# Mutating a minibinder against a WapI family immunity protein

A lone histidine sits among leucines, a phenylalanine and charged side chains on the strands that form this binding site, close to a glycine-rich stretch of chain. The target is a WapI family immunity protein from Miniimonas, possibly just one domain of it, and the binder was a 77-residue miniprotein. All structures and binding effects described here were computed, and none was measured.

Target sequence: MADLDNRRYAENPWRVTLRTSAPDAEGWRAGSLRLAREAVGDAPAASIECEAALYERDLDRLVAALRSLADADEGLVEFEPLEPSFLVHGRSVAADDVELAWFVDEGMRDSSYSTGTGAGVLLRVDAAALRAFADALEAEGAG

Starting binder: MKEFDYSDVIAPFRFKNFITLLAFDGDEVYIRIIRRKDGEYVDLKARREGGKIIEIDDIDDDPELREVRDEIYRRYQ

In silico complex, binder last:
């Protein structure tokens, strides 16, 4: 399990949690994504969740994308698993300052929505936090 | 150029080729529409009245950005 907290957590306590399983015989991992905010002031707690399926190199691609942002090797990355369920859009806005938007694909919930449409969460994180998240994902994936 | 202040409530959504960020400061609404492919963006202002978003800045002759503006109105009417 890997957690990533918004940098100004006390003011806007969003947390992204991604769990993944070991791959099955065909190379599929089960995944669980949770975008959650603790209650803050008068705002109640909120969460958005989805199940995901990660095929073969999907987890490796995500880890690589997050690391390339943290290392400032790429200014813009986008990740979506082969089977669409969530999307990550990442942008390096300055050294040690990364903007990550995480979206759940609402088109899979309701046939009246197109795929690729959905509400999301925006995090701002430093490079160390992003690296730690990528490392935790990799470690879980190796397990 | 104003930076988004992530201590404000931000309500991002994805629509077609764009990601839209909405930040609220009282009745003022700050909107950033980001093209997914290249990260290019435009910043717009709007107002919030009774839970609705109104008076989004005019967008030049860009049909795709107009679709996003229309989607913002639809989501917050």
């Amino acid at each position: 399990m890997a957690d990533l907290d918004n940098r100004r957590y006390a003011e806007n306590p969003w947390r992204v949690t991604l769990r993944t399983s070991a791959p099955d015989a065909e190379g599929w991992r089960a995944g669980s994504l949770r975008l959650a905010r603790e209650a803050v002031g008068d705002a109640p707690a909120a969460s958005i969740e989805c199940e995901a399926a990660l095929y073969e190199r999907d987890l490796d691609r995500l880890v690589a994308a997050l690391r390339s942002l943290a290392d400032a090797d790429e200014g813009l990355v986008e990740f979506e698993p082969l089977e669409p369920s969530f999307l990550v859009h990442g942008r390096s806005v300055a050294a040690d300052d990364v903007e990550l938007a995480w979206f759940v694909d609402e088109g899979m919930r309701d046939s009246s929505y197109s795929t690729g449409t959905g509400a999301g969460v925006l995090l701002r994180v430093d490079a160390a936090a992003l690296r730690a998240f990528a490392d935790a994902l990799e470690a879980e994936g190796a397990g | 150029m104003k930076e988004f202040d992530y201590s404000d409530v931000i309500a991002p959504f994805r629509f077609k080729n764009f990601i839209t960020l909405l930040a609220f400061d009282g009745d003022e609404v700050y909107i950033r529409i980001i093209r997914r492919k290249d990260g290019e963006y435009v910043d717009l202002k709007a107002r919030r009245e009774g839970g609705k978003i109104i008076e989004i800045d005019d967008i030049d002759d860009d049909p795709e950005l107009r679709e996003v503006r229309d989607e913002i109105y639809r989501r917050y009417q």

In the starting model, the binder's first strand ran alongside the target's glycine-rich stretch, with P12 and R14 making backbone hydrogen bonds to target G120 and G118. Binder R14 and R36 formed salt bridges with target E80 and E78. From the second strand, I19 rested on the target's histidine, H89, and on F103, while L21 rested on target L122.

A script chose the mutations, and each step was compared with the parent, meaning the best design up to that point.

## Step 1: D8N and G39N

Together, D8N and G39N were predicted to be harmless, with no clear benefit. Binder loop residue 8 only grazed target N12 in either form. In the fourth strand, G39 had hardly reached target L76 and R91, whereas asparagine hydrogen-bonded to H89 and lay against R91. Binder F15 and K16 gained contacts with target T117 and G116, but D5 lost its salt bridge to target R8, so the changes may have cancelled. The parent was kept.

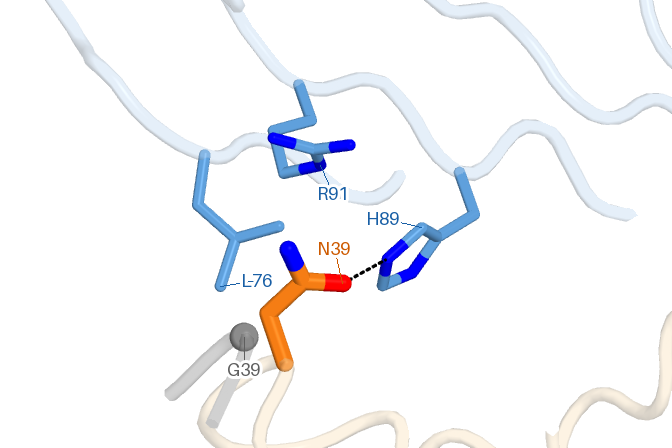
G39N near target L76, H89 and R91, with the old residue in gray, the new one in orange and target residues in blue. The close-ups each come from a single predicted structure, whose polar contacts are dashed; the text follows the consensus of the predictions, so the two can differ.

## Step 2: G39N

On its own, G39N performed about as well as the parent in silico and was not adopted. This time the asparagine settled against target L76 without bonding to H89. There was apparently room for it, but an amide has little to offer a leucine.

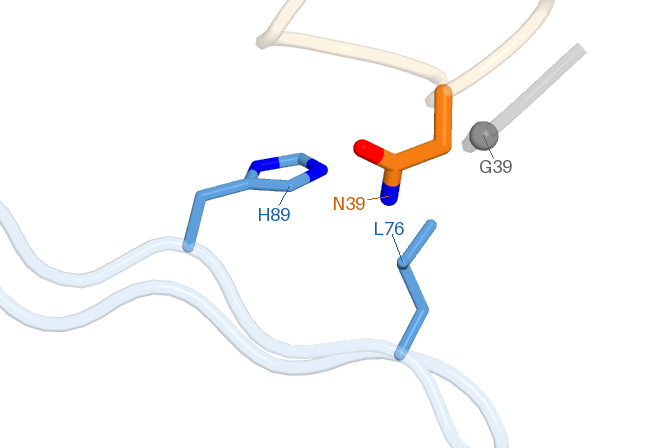
G39N with target L76 and H89.

## Step 3: F13R and L21K

The F13R and L21K variant was a poorer predicted binder and was discarded. In the first strand, binder F13 had lightly brushed target F103, G118 and A119, while L21 had covered L122. The variant could not be placed reliably on the target, so its contacts are unknown. Putting charges beside a largely nonpolar surface may have been costly, but neither mutation can be singled out.

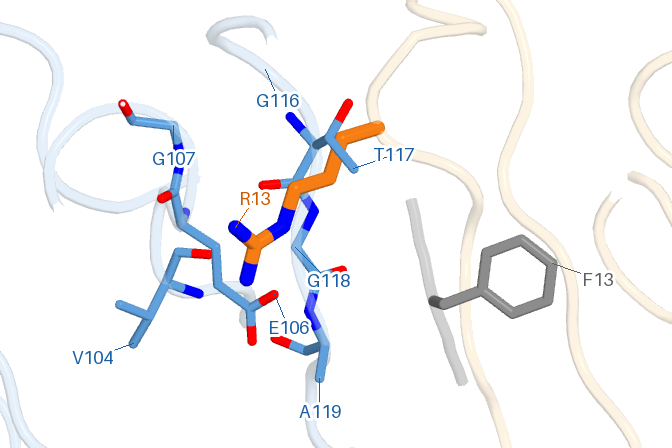
F13R laid onto the parent's pose, near target E106, T117, G118 and A119.

## Step 4: E3D, Y6F, I10V and I19E

Combining E3D, Y6F, I10V and I19E was predicted to be harmful, and the parent stayed. No dependable complex emerged. Binder E3 and I10 had made little or no contact, but Y6 had hydrogen-bonded to target E99, and phenylalanine lacks the hydroxyl for that. I19E put a carboxylate where a hydrophobic side chain had met target H89 and F103, which makes it a plausible but unproven culprit.

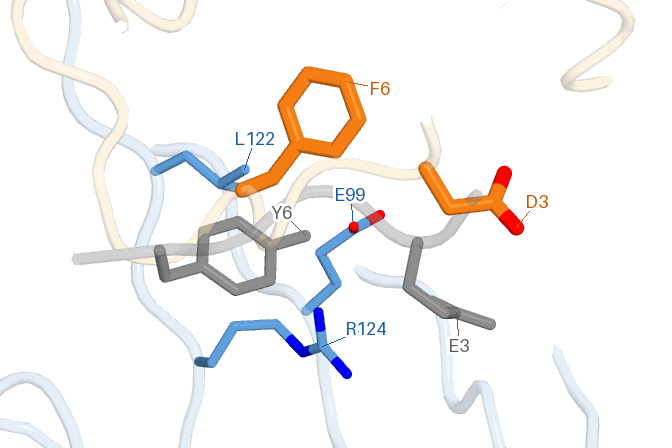
Y6F and E3D, with target E99, L122 and R124.

## Step 5: G39F

G39F underperformed in silico and was dropped. The binder's glycine had sat just within reach of target L76 and R91, and with phenylalanine there the binding arrangement became uncertain. The ring may have been too bulky for a space that accepted asparagine, or it may have disturbed the binder's own strand.

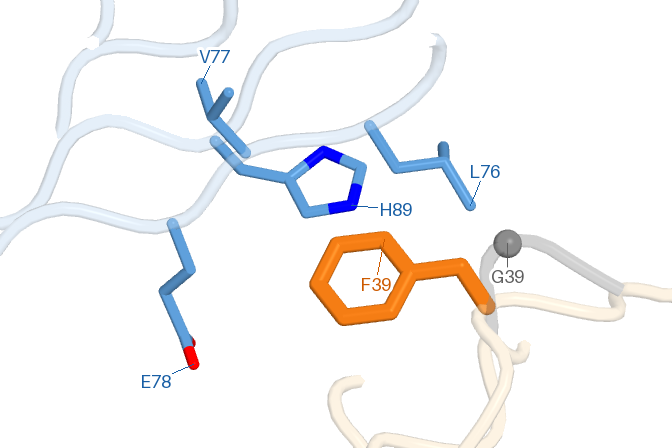
G39F beside target L76, V77, E78 and H89.

## Step 6: V9P and F15H

V9P with F15H gave a better predicted binder, which became the new parent. Binder loop position 9 had no stable target contact before or after. In the first strand, F15 had also lacked a partner, but histidine hydrogen-bonded to target T117. Binder K16 gained a backbone bond to target G116, and R36 nestled against target E78 and L87.

A polar ring suits a threonine hydroxyl and may have helped secure the strand pairing. Proline could also have stiffened the loop, so the credit belongs to the pair.

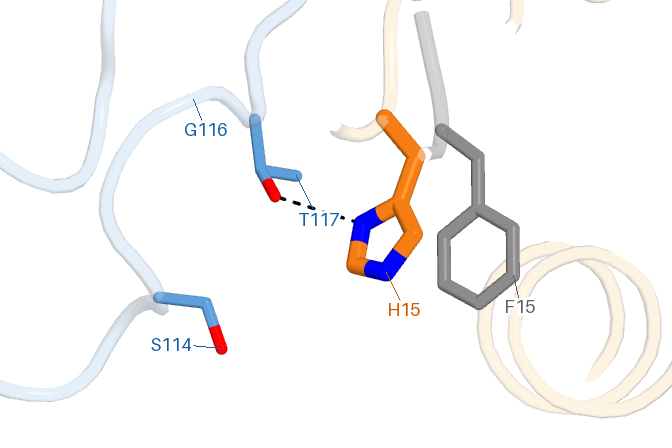
F15H next to target S114, G116 and T117.

## Step 7: G39N

Added to the new parent, G39N was predicted to be helpful and was carried forward. Where the binder's glycine had only skimmed target L76, asparagine hydrogen-bonded to H89, a natural partner for an amide. That bond had also appeared in step 1 without a net gain, and it was absent in step 2. The value of this mutation therefore seems to have depended on the rest of the binder.

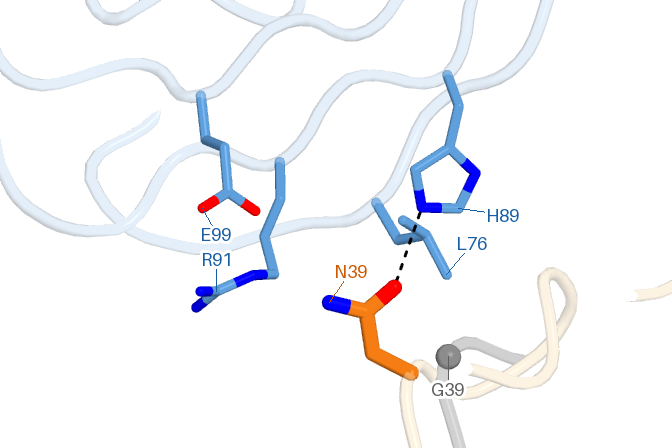
G39N among target L76, H89, R91 and E99.

## Step 8: P12A

P12A made no appreciable difference to predicted binding, so the parent was retained. In the binder's first strand, alanine gave up proline's contact with target V121 but still touched F103 and kept the backbone bond to G120. This suggests that the backbone pairing mattered more than the proline ring.

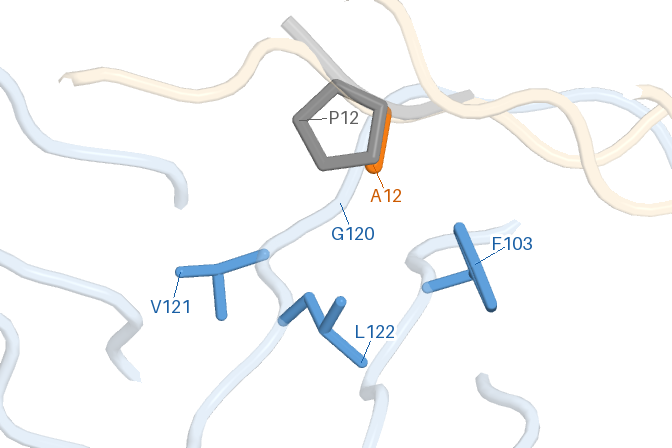
P12A with target F103, G120, V121 and L122.

## Step 9: P12L and R75E

With P12L and R75E, the design was a much poorer predicted binder and was rejected. Leucine kept the backbone bond to target G120 and extended its reach to L122. On the binder's helix, however, R75 had formed a salt bridge with target E106, and glutamate was left merely grazing T117. The binder shifted, and its Y6, L21 and R36 lost interactions with target E99, L122 and L87, respectively.

Reversing the charge opposite E106 is a likely cause, though leucine's bulk may also have displaced the strand.

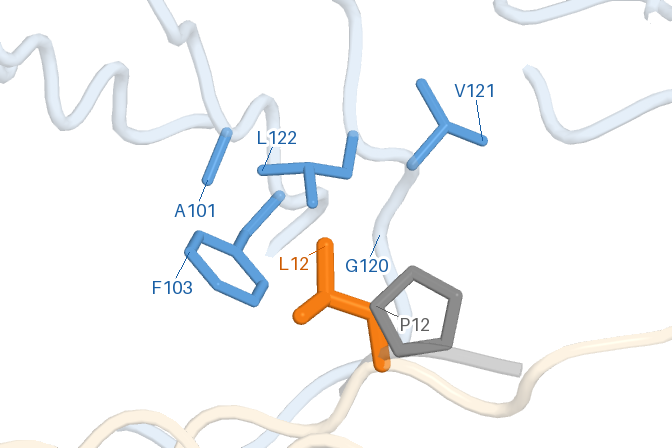
P12L against target A101, F103, G120, V121 and L122.

## Step 10: A23V

A23V underperformed badly in silico and was not kept. Neither residue at this second-strand position had a lasting target contact. Binder P12 and F13 picked up contacts, while Y6 slipped off target E99 and R74 left target Y113. These changes do not readily explain so large a drop. The branched valine may have disturbed the binder's own packing.

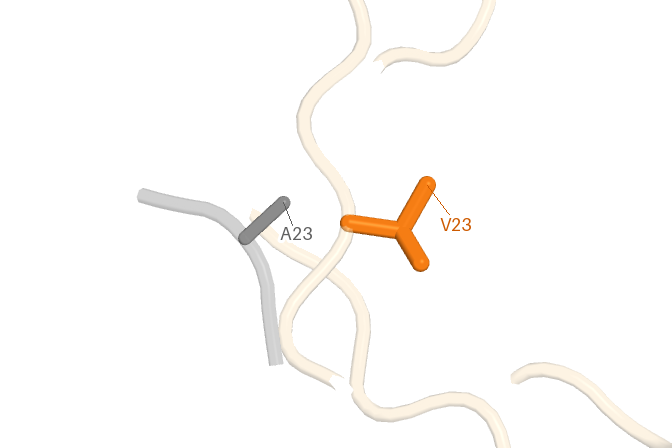
A23V with the old binder laid onto the new pose and no target residue close enough to draw.

## Step 11: S7R, L21H, R74K and R75Q

The combination of S7R, L21H, R74K and R75Q was predicted to be very harmful, leaving the parent in place. The binder docked differently. Its loop residue 7, previously at the fringe near target E11 and N12, now lay on N12 and made backbone hydrogen bonds with W14 and R37. Binder H21 met target H89 and F103 instead of L122.

On the helix, K74 lacked arginine's contact with target Y113, and neutral Q75 could not keep the salt bridge to E106. The new contacts apparently failed to replace the old, but blame cannot be assigned to one mutation.

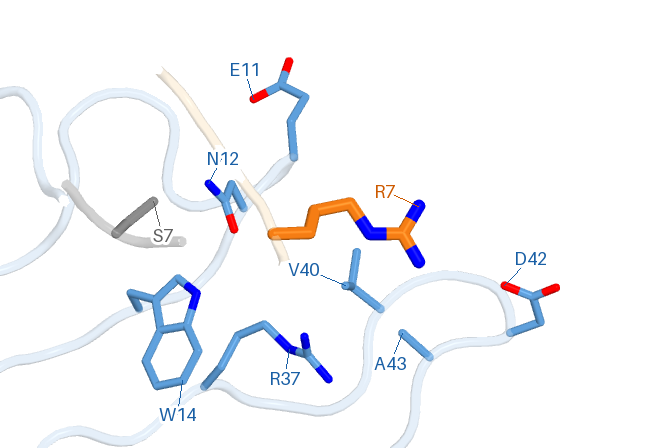
S7R with the old binder laid onto the new pose, near target E11, N12, W14 and R37.

## Step 12: D38I

D38I produced a far poorer predicted binder and was set aside. The aspartate, in a binder loop, had only brushed target L76, and isoleucine made no consistent contact. Next door, N39 lost its hydrogen bond to target H89. Aspartate often favors turns that a branched residue fits poorly, so the mutation may have reshaped the loop that positioned N39.

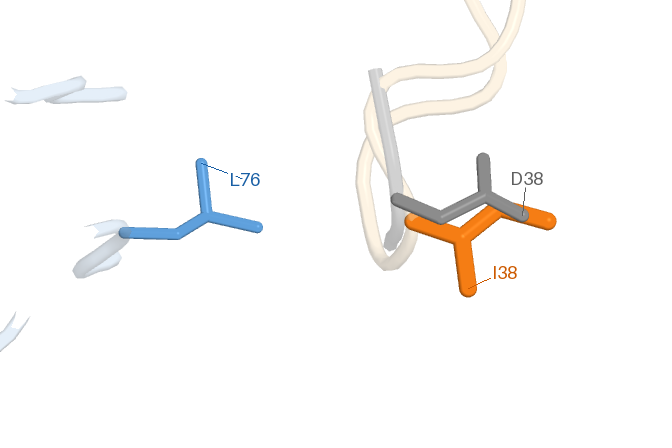
D38I near target L76.

## Step 13: R75H

By itself, R75H was predicted to be strongly harmful, and the parent was kept. The shorter, mostly uncharged histidine lost the salt bridge to target E106 and scarcely reached A119. Binder F13 gained a contact with target T117 while E71 lost one. Together with steps 9 and 11, this points to a need for a long, positive side chain here.

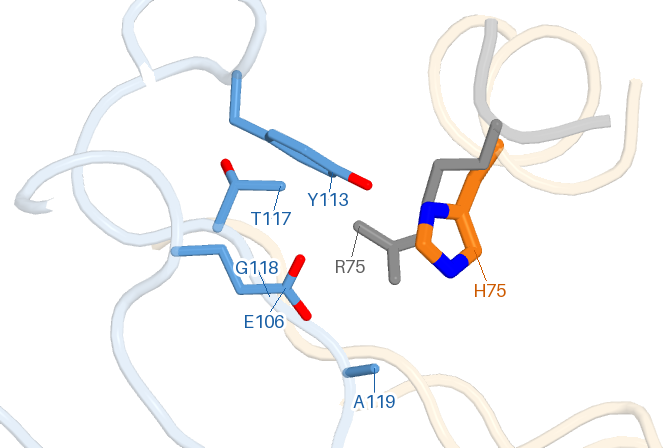
R75H with target E106, Y113, T117, G118 and A119.

## Step 14: F13Y and R74M

F13Y plus R74M underperformed the parent in silico and went no further. Tyrosine sat more firmly on target T117, G118 and A119 than phenylalanine had, but methionine did not hold target Y113. Binder H15 and E71 lost interactions with T117, and the bridge from R75 to target E106 broke. Either tyrosine crowded its neighbors or the helix missed arginine's grip on the aromatic ring, and both may have applied.

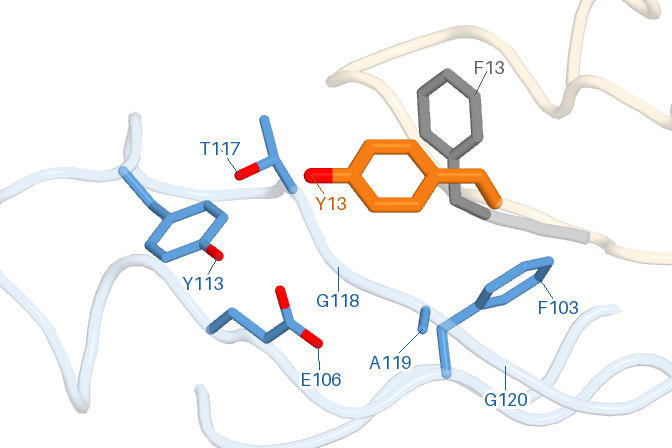
F13Y near target F103, E106, Y113, T117, G118 and A119.

## Step 15: L21I

Although conservative, L21I made a poorer predicted binder and was not adopted. Leucine had rested on target L122, whereas isoleucine hardly reached it, and binder Y6 lost its hold on target E99. Isoleucine branches closer to the backbone, so shape probably mattered here as well as hydrophobicity.

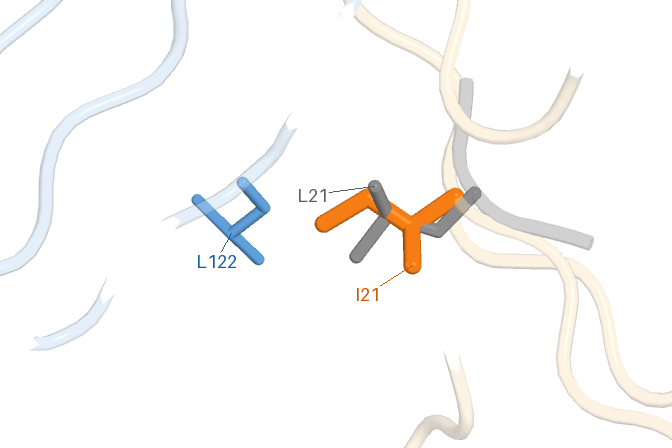
L21I opposite target L122.

## Step 16: D8N, I10D, P12A and K37S

The variant carrying D8N, I10D, P12A and K37S outperformed the parent in silico and replaced it. Binder N8 now lay against target N12 and hydrogen-bonded to it, as two amides readily can. A12 shed proline's side-chain contacts but kept the backbone bond to target G120. Position 10 still had no stable partner, and position 37 still only grazed target L76.

The binder's early loop traded contacts: S7 met target R124 and P9 met L122, while Y6 lost its bonds to N12 and E99. This new seating may explain the gain. D8N and P12A had each appeared in neutral steps, so no single mutation earns the credit.

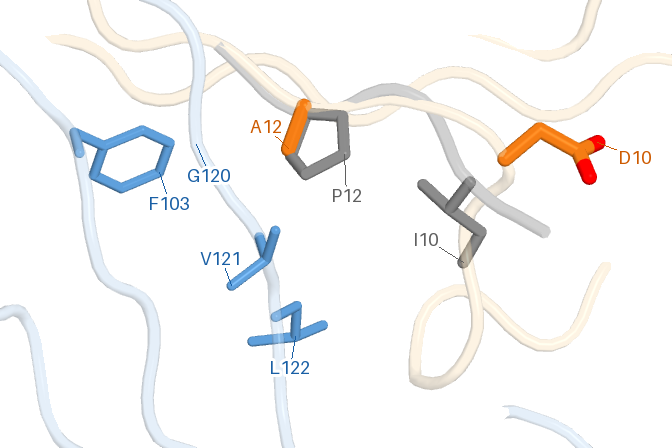
P12A and I10D, with target F103, G120, V121 and L122.

## The resulting design

The step 16 variant was the best overall, a far better predicted binder than the start, with a confidently modelled interface. It carried D8N, V9P, I10D, P12A, F15H, K37S and G39N.

Final binder: MKEFDYSNPDAAFRHKNFITLLAFDGDEVYIRIIRRSDNEYVDLKARREGGKIIEIDDIDDDPELREVRDEIYRRYQ

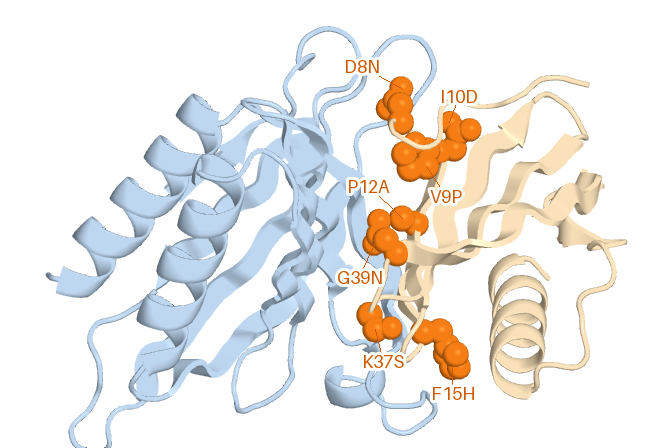
The final complex, with the target pale blue, the binder pale orange and side chains that differ from the start as orange spheres.

## What this target wants from a binder

The predictions favored a strand paired with target G116, G118 and G120 through the backbones of binder residues 16, 14 and 12, with proline or alanine at 12. They favored arginines facing the target's glutamates: R75 for E106, and R14 and R36, which were never mutated, for E80 and E78. Binder R74 on target Y113 also looked worth keeping.

The nonpolar patch suited I19 over target H89 and F103, and leucine specifically at 21 over L122. Around it, the favored designs placed hydrogen-bonding side chains, with H15 at target T117, N39 at H89 and N8 at N12, although each helped only in combination or in a particular parent.

The models argued against removing the positive charge at binder position 75, putting a bulky ring at 39 and, less conclusively, adding charges at 13, 19 or 21. They also disfavored branched replacements for A23 and D38, even though those residues made little or no contact with the target.